# A helical minibinder for a Streptomyces phosphopantetheine-binding protein

The target is a phosphopantetheine-binding protein from Streptomyces, or possibly one domain of it.

Target sequence: MSEHTTEHTTGPATGPATGPATGPATGPATGHTSGPAGGPASGPTAPGPPVPGAEVFEAVRRSILEVVPEIPAEEITPEASMVDLGCNSVDRADVVTLVLEELDLSVPVAEFQGLPTIGALVATLSRHR

Starting binder, 74 residues: DEDIKEKLRELIRILIELIQRIKEGGDEGAKELLRVVIDDIKQFIAKIEDNKDEDVRKLLIKLEILLFFAEDDI

Here is the predicted structure of the unmutated complex.
């Protein structure tokens, strides 16, 4: 009943004007997930043969899961289509944007025309590395 | 350059809103507005496509990707 009064009463009383908003200490700091050792180990089910663009594929897969977490990770394959996985046009734009930012690539938009599969997208991105 | 960046961010947000509205309801009025907005965006892109600012170029790429997929959805 009175448990919320101390922390919630006033930002200035509890600290230097820090709001009750979640601090940066535990936010979903999206770019921060790769720091801890435990988290990334679950991603690469098949670190597989040294295929050109394997690192690019992982970036694309991670970006897809970030944008549409409902997609089962095992359905994200080079043969899959983002449209068939349920990505609408905003989702696809977000995925491409995230990957370009992560890989620090500059790719002309026309290069993304007519890419039917994730593998085709990976190949295109790999050529611009 | 800050004005260009803010304009690009605004156009991106408007485009996303219209795309979502069309996906949810298929409103013909929203489609007509989207066509007008796409035309305005293409004209704006043509004016600034030579801009070399890194932030402007990143925003341009996102906007162009959205345009590309938005036209596919119409």
């Amino acid at each position: 009943m009175s448990e919320h009064t101390t922390e919630h009463t006033t930002g200035p009383a509890t600290g230097p004007a820090t709001g009750p908003a979640t601090g940066p200490a535990t936010g979903p700091a999206t770019g921060h997930t790769s720091g801890p050792a435990g988290g990334p180990a679950s991603g690469p089910t098949a670190p597989g043969p040294p295929v050109p663009g394997a690192e690019v594929f992982e970036a694309v897969r991670r970006s897809i899961l970030e944008v549409v977490p409902e997609i089962p990770a095992e359905e994200i394959t080079p043969e899959a289509s983002m449209v068939d996985l349920g990505c609408n046009s905003v989702d696809r734009a977000d995925v491409v944007t995230l990957v370009l930012e992560e890989l620090d690539l500059s790719v002309p938009v026309a290069e993304f025309q007519g890419l039917p599969t994730i593998g085709a997208l990976v190949a295109t991105l790999s050529r611009h590395r | 350059d800050e004005d260009i960046k803010e304009k690009l961010r605004e156009l991106i947000r408007i485009l996303i809103e219209l795309i979502q509205r069309i996906k949810e309801g298929g409103d013909e009025g929203a489609k007509e507005l989207l066509r007008v907005v796409i035309d305005d965006i293409k004209q704006f892109i043509a004016k600034i496509e030579d801009n070399k600012d890194e932030d402007v170029r990143k925003l341009l790429i996102k906007l162009e990707i959205l345009l590309f997929f938005a036209e596919d959805d119409i």

The site is a largely helical surface of the target, with nonpolar Val90, Ala93, Val96 and Val109 set among polar Asn88, Ser89, Arg92, Asp94 and Thr97. The binder's first helix approaches Asn88 and Val90, while its third lies across the rest. Swaps always refer to the binder, and residues numbered above 74 always belong to the target. All structures and outcomes here are computed predictions, not measurements, and real binding may differ.

## 1. Gln20Tyr/Glu64Ser

Gln20Tyr/Glu64Ser is predicted to stabilize the complex relative to the starting design. Gln20 has no lasting contact, whereas Tyr20 lies against the target's Asn88 and Val90 and hydrogen-bonds to Asn88. Ser64 settles against Val109, which Glu64 only grazed. Tyrosine plausibly suits this half-polar edge, though either swap could supply the gain. Both are kept.

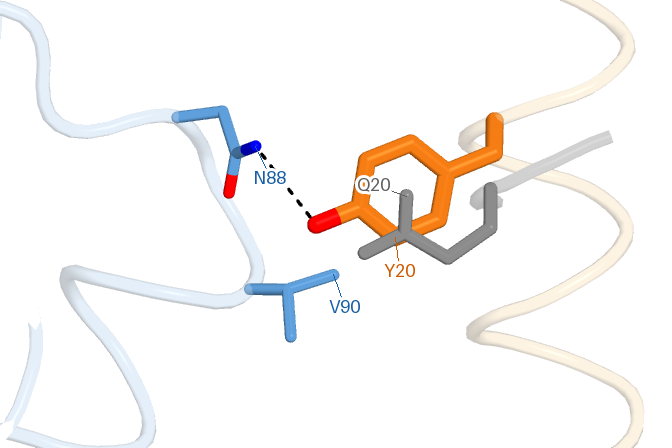
Gln20Tyr beside Asn88 and Val90, with the old side chain gray, the new one orange and target residues blue. In every panel, a dashed line is a polar contact in that particular model; only those that persist from model to model count as bonds in the text.

## 2. Lys62Tyr

The prediction for Lys62Tyr is a more stable complex than the best design so far. Lysine forms a salt bridge with the target's Asp94 and touches Thr97. Tyrosine hydrogen-bonds to Asp94 instead and rests against Ala93, Asp94 and Thr97. Broader coverage with a polar link retained seems to outweigh the lost charge pair, and Tyr62 is carried forward.

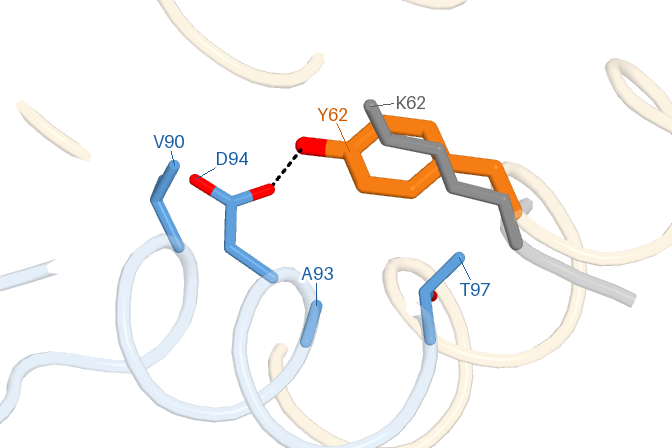
Lys62Tyr with the target's Val90, Ala93, Asp94 and Thr97.

## 3. Lys58Phe/Tyr62Ile/Phe68Leu/Phe69Val

Together, Lys58Phe/Tyr62Ile/Phe68Leu/Phe69Val is predicted to destabilize the complex greatly. No reliable binding arrangement emerges, so the new contacts are unknown. The swaps remove aromatic rings from the target's Asp94, Phe112 and Arg92 at once, which may strip away too much fitted surface, but none can be blamed individually.

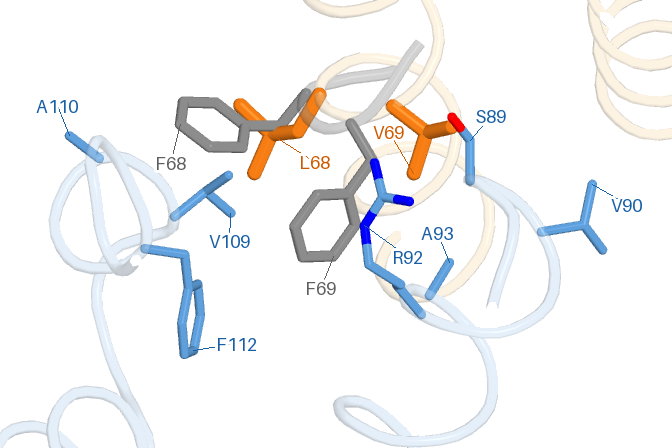
Phe69Val and Phe68Leu laid onto the earlier pose, near the target's Ser89, Arg92, Ala93, Val109 and Phe112.

## 4. Tyr62Asn

Tyr62Asn is expected to destabilize the complex. Asparagine only brushes the target's Asp94 and Thr97, giving up both the hydrogen bond and the contact with Ala93. Polarity alone is evidently insufficient: the side chain probably needs length to reach its partner. Tyr62 stays.

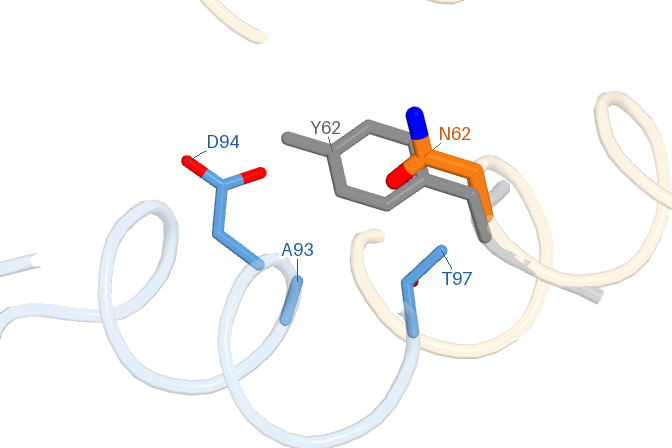
Tyr62Asn near the target's Ala93, Asp94 and Thr97, with the old binder laid onto the new pose.

## 5. Lys23Arg/Leu66Phe

With Lys23Arg/Leu66Phe, predicted stability falls. Arg23 meets the target's Asn88 more fully than lysine, and Phe66 adds Ser89 to leucine's partners, Val90 and Ala93. However, the binder's Tyr20 leaves Val90 and its Phe68 leaves Phe112. The larger ring may disturb the surrounding fit, although its effect is not separated from that of Arg23.

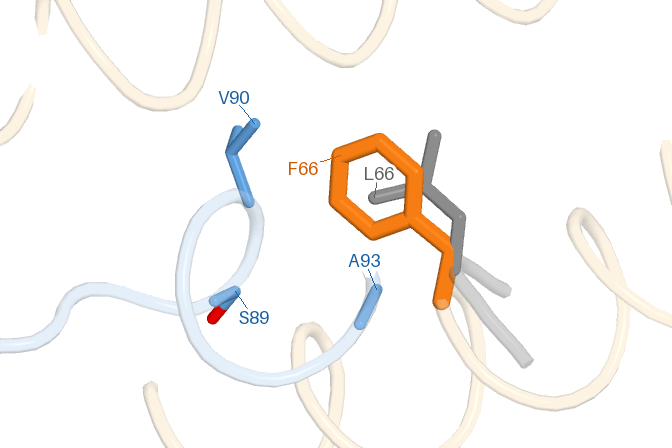
Leu66Phe with the target's Ser89, Val90 and Ala93.

## 6. Ile16Gln/Lys23Ala/Tyr62Trp/Leu66Tyr

A large destabilization is predicted for Ile16Gln/Lys23Ala/Tyr62Trp/Leu66Tyr. The binder shifts, Trp62 moves toward the target's Thr97 and Glu101, and Tyr66 takes over the hydrogen bond to Asp94. Ala23 has no steady partner. Val90 loses its contacts with binder positions 16, 20 and 66, and the salt bridge from the binder's Asp73 to Arg92 breaks. Uncovering the nonpolar Val90 is a likely part of the cost.

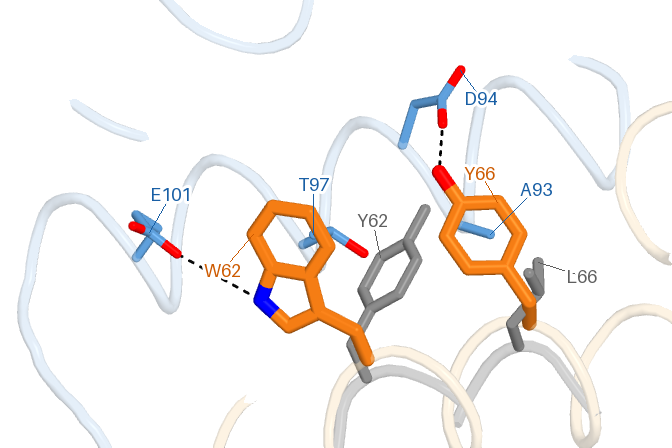
Tyr62Trp and Leu66Tyr near the target's Ala93, Asp94, Thr97 and Glu101, with the old binder laid onto the new pose.

## 7. Ser64Val/Ile65Val/Leu66Phe/Phe69Tyr

Ser64Val/Ile65Val/Leu66Phe/Phe69Tyr is predicted to destabilize the complex severely. Val65 and Tyr69 keep their predecessors' partners, while Val64 gains the target's Val109 and Phe66 gains Ser89. Yet the binder's Ile19 and Tyr20 lose Val90, and Phe68 loses Phe112. The resemblance to trial 5 casts suspicion on Phe66 without isolating it. A new salt bridge between the binder's Lys58 and Glu101 does not compensate.

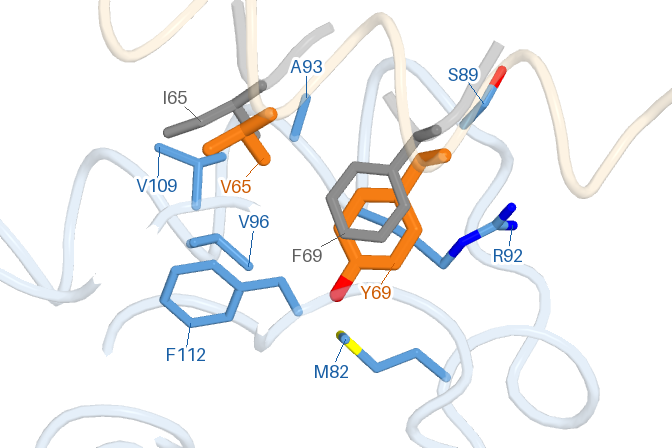
Phe69Tyr and Ile65Val with the target's Ser89, Arg92, Ala93, Val96, Val109 and Phe112.

## 8. Lys23Thr

Lys23Thr leaves predicted stability essentially unchanged. Both side chains merely skim the target's Asn88. The hydrogen bond from the binder's Tyr20 to Asn88 disappears without evident cost, suggesting that neither this bond nor the lysine's charge is essential. The swap is not adopted.

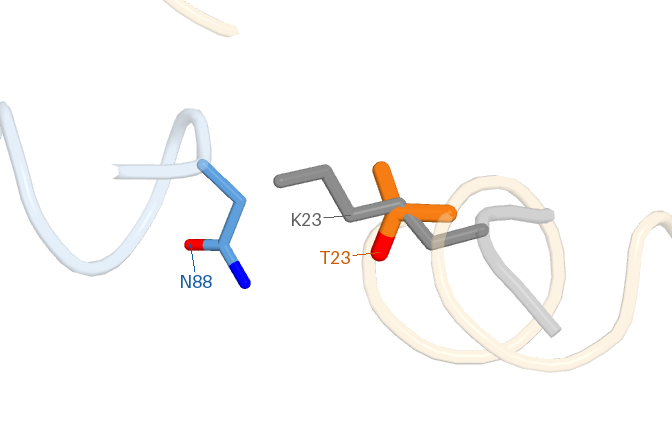
Lys23Thr near the target's Asn88, with the old binder laid onto the new pose.

## 9. Val36Ile/Lys58Arg

No appreciable change in stability is predicted for Val36Ile/Lys58Arg. Position 36, on the binder's second helix, has no steady target contact, and Arg58 is as marginal a neighbor of the target's Glu101 as lysine was. Tyr20 again loses its hydrogen bond to Asn88. The best design so far stands.

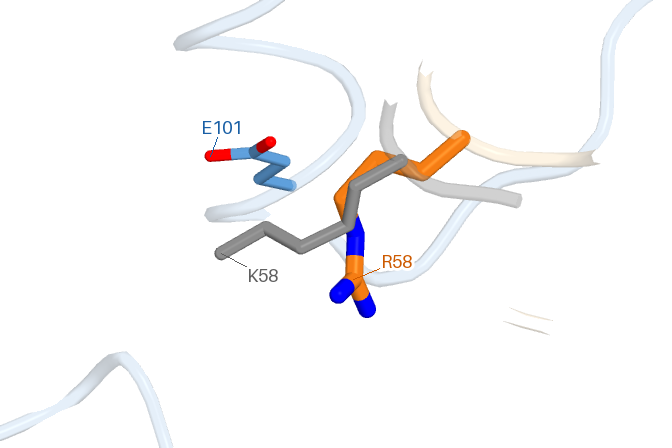
Lys58Arg near the target's Glu101.

## 10. Ile19Gln

Ile19Gln is predicted to make the complex less stable. Glutamine hydrogen-bonds to the target's Ser89 but abandons Val90, and the neighboring Tyr20 loses both Val90 and its bond to Asn88. Since losing that bond was tolerated before, the lost nonpolar cover over Val90 is the likelier cause. Ile19 stays.

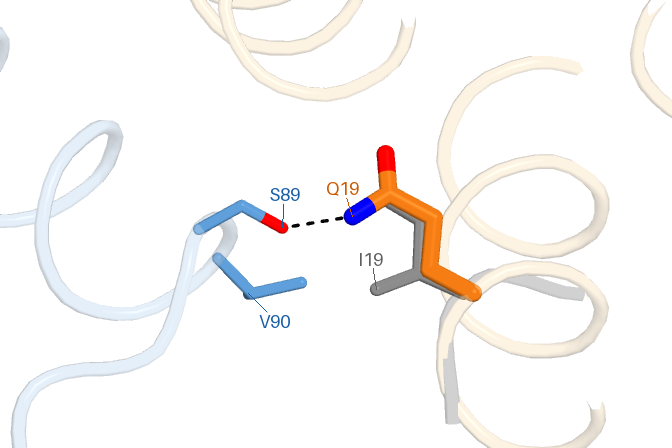
Ile19Gln near the target's Ser89 and Val90, with the old binder laid onto the new pose.

## 11. Ile65Leu

Ile65Leu is predicted to stabilize the complex greatly. Isoleucine touches the target's Ala93 and Val96; leucine keeps these and extends to Val109 and Phe112. The two are isomers, but leucine branches farther from the backbone, which apparently lets it fill this hydrophobic patch better. The binder's Phe68 gives up Phe112, while Phe69 gains a backbone hydrogen bond with Arg92. Leu65 joins the design.

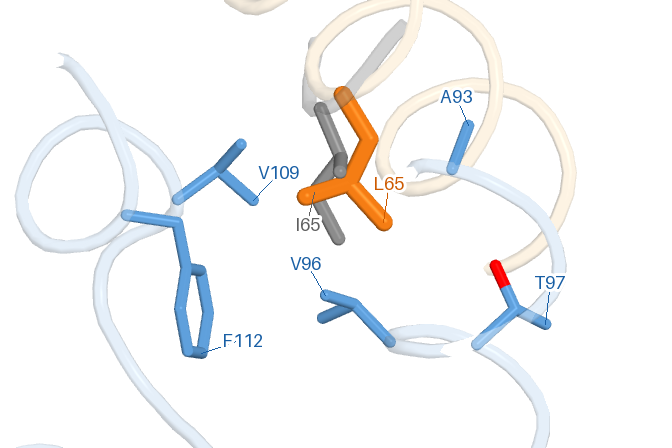
Ile65Leu among the target's Ala93, Val96, Thr97, Val109 and Phe112, with the old binder laid onto the new pose.

## 12. Leu66Ala/Phe69Tyr

The pair Leu66Ala/Phe69Tyr is expected to destabilize the complex. Ala66 loses the target's Val90 and scarcely reaches Ala93. Tyr69 preserves most of phenylalanine's contacts but loses Phe112. Both swaps reduce nonpolar contact, so either may contribute, and neither is kept.

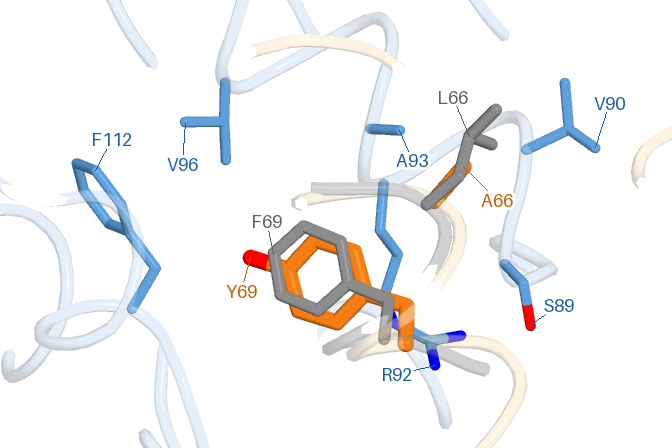
Phe69Tyr and Leu66Ala with the target's Ser89, Val90, Arg92, Ala93, Val96 and Phe112.

## 13. Lys7Arg/Ile45Leu

Predicted stability is about the same with Lys7Arg/Ile45Leu. Neither position engages the target before or after, and both swaps conserve the side chain's character. The best design so far is unchanged.

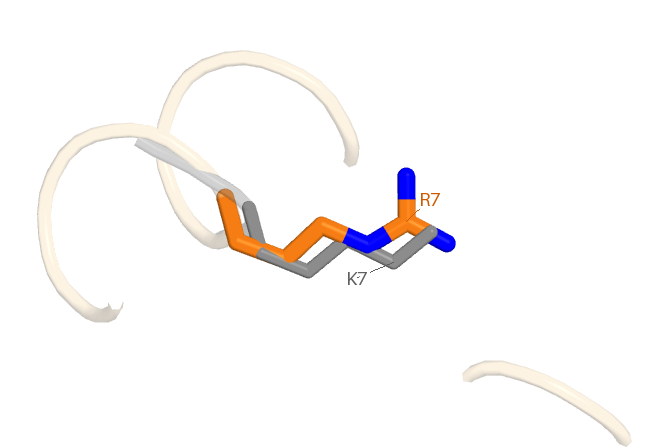
Lys7Arg, with no target residue close enough to be drawn.

## 14. Ile61Leu/Phe69Glu

Ile61Leu/Phe69Glu brings a large predicted destabilization. Position 61 moves from the target's Val109 to Leu100. Glu69 forms a salt bridge with Arg92, but loses Ala93, Val96, Phe112 and the backbone hydrogen bonds to Ser89 and Arg92. A charge pair seems a poor substitute for a ring spanning so much nonpolar surface, though Leu61 may share the responsibility.

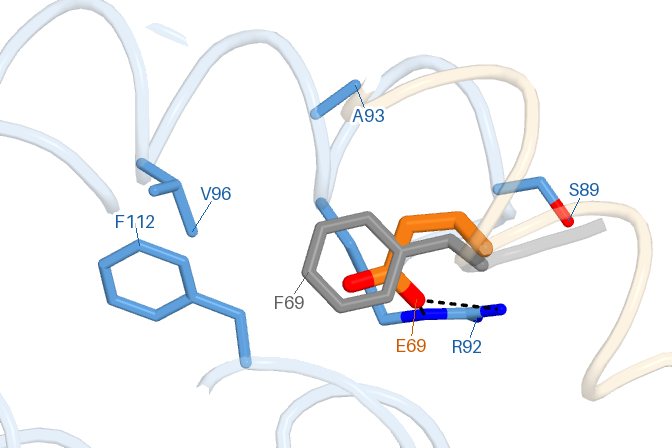
Phe69Glu with the target's Ser89, Arg92, Ala93, Val96 and Phe112.

## 15. Lys23Arg/Tyr62Leu

For Lys23Arg/Tyr62Leu, the complex is predicted to be far less stable. Arg23 makes only glancing contact with the target's Asn88, where lysine now sits closely. Leu62 cannot hydrogen-bond to Asp94 and hardly meets Ala93 or Thr97. Read alongside trial 4, this suggests that position 62 needs both reach and a polar tip, although Arg23 is not cleared.

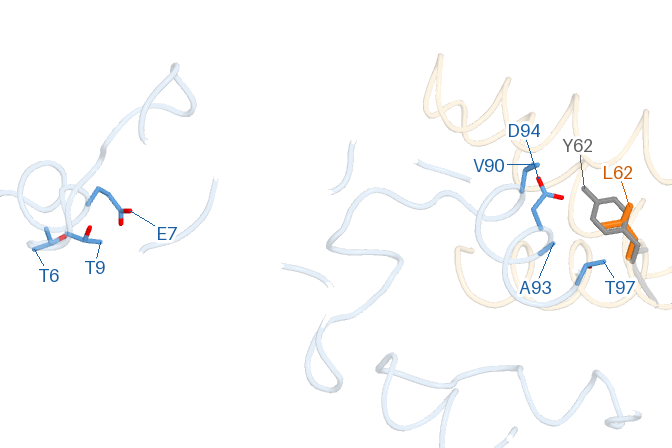
Tyr62Leu with the target's Val90, Ala93, Asp94 and Thr97.

## 16. Glu24Tyr/Phe68Leu

Glu24Tyr/Phe68Leu is predicted to stabilize the complex. Tyr24 hydrogen-bonds to the target's Asn88, where glutamate had no steady partner. Leu68 trades Val109 and Ala110 for Phe112 while keeping Gln113, and the binder shifts. Credit cannot be divided, but leucine is clearly tolerated at 68 here, despite its presence in trial 3. Both swaps are carried forward.

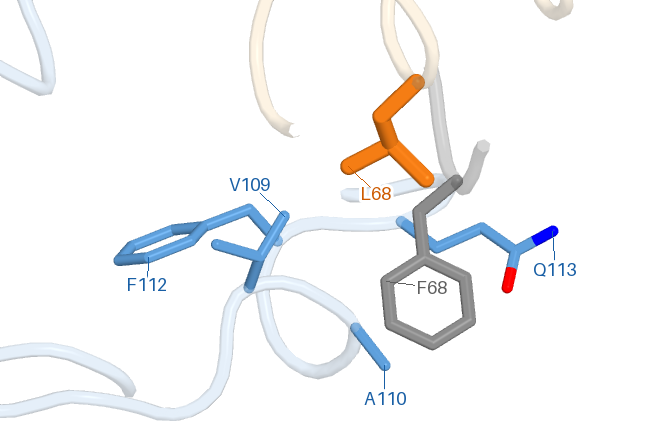
Phe68Leu with the target's Val109, Ala110, Phe112 and Gln113.

## 17. Ser64Val/Asp73Asn

A less stable complex is predicted for Ser64Val/Asp73Asn. Val64 touches the target's Val109 just as serine does. Neutral Asn73 replaces aspartate's salt bridge to Arg92 with a hydrogen bond to Ser89. The lost charge pair is a plausible cause, though valine's weak preference for helices may also count. Neither swap is kept.

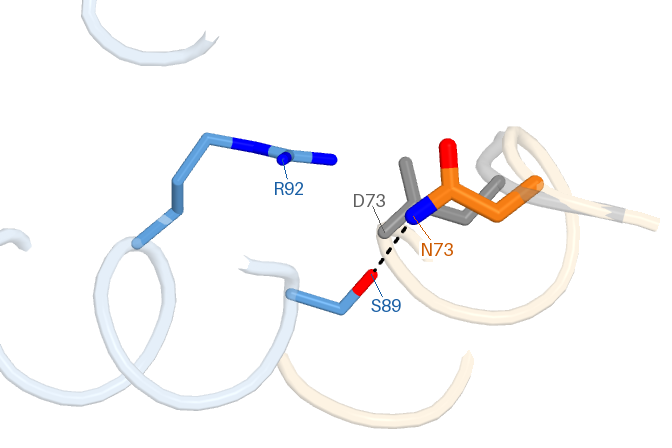
Asp73Asn with the target's Ser89 and Arg92.

## 18. Lys23Val/Ile48Val/Lys58Arg/Asp72Glu

Lys23Val/Ile48Val/Lys58Arg/Asp72Glu is expected to stabilize the complex. Val23 maintains contact with the target's Asn88, Val48 lies away from the interface, and Arg58 just grazes Glu101. Glu72, longer than aspartate, hydrogen-bonds to the backbone of Gly114. That bond is the clearest new interaction, but the binder also shifts and no swap is isolated. All four are kept.

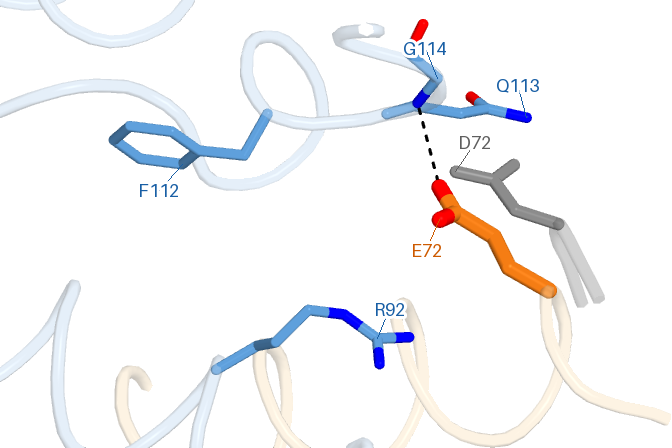
Asp72Glu with the target's Arg92, Phe112, Gln113 and Gly114.

## The resulting design

The best design overall comes from trial 18 and incorporates the swaps of trials 1, 2, 11 and 16. It is predicted to form a far more stable complex than the starting binder, with a confidently modelled interface.

Final sequence: DEDIKEKLRELIRILIELIYRIVYGGDEGAKELLRVVIDDIKQFIAKVEDNKDEDVRRLLIYLSLLLLFAEEDI

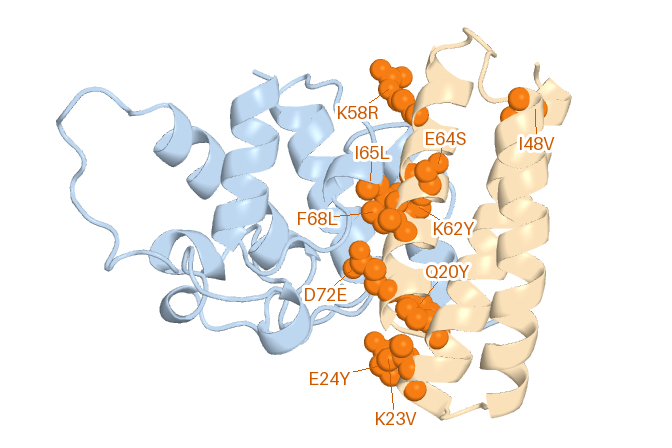
The final complex, with the target pale blue, the binder pale orange and side chains that differ from the start as orange spheres.

## What this target wants from a binder

The predictions favor a closely fitted nonpolar center. The binder's Leu65 spans the target's Ala93, Val96, Val109 and Phe112, and Phe69 lies alongside, reaching Ser89 and Arg92. Binder residues Ile16, Ile19, Tyr20 and Leu66 surround Val90. Position 62 is best served by tyrosine, which combines a broad ring with a hydrogen bond to Asp94.

At the rim, the favored design offers Tyr24 to the target's Asn88, Leu68 to Phe112, Glu72 to the Gly114 backbone and Asp73 to Arg92, although these were only tested alongside other swaps.

The predictions argue against shortening the side chain at 62 or making 19 polar. With less certainty, they disfavor enlarging or shrinking Leu66, replacing Phe69 and neutralizing Asp73. On this surface, a new hydrogen bond or salt bridge is not expected to repay the loss of well-fitted nonpolar contact.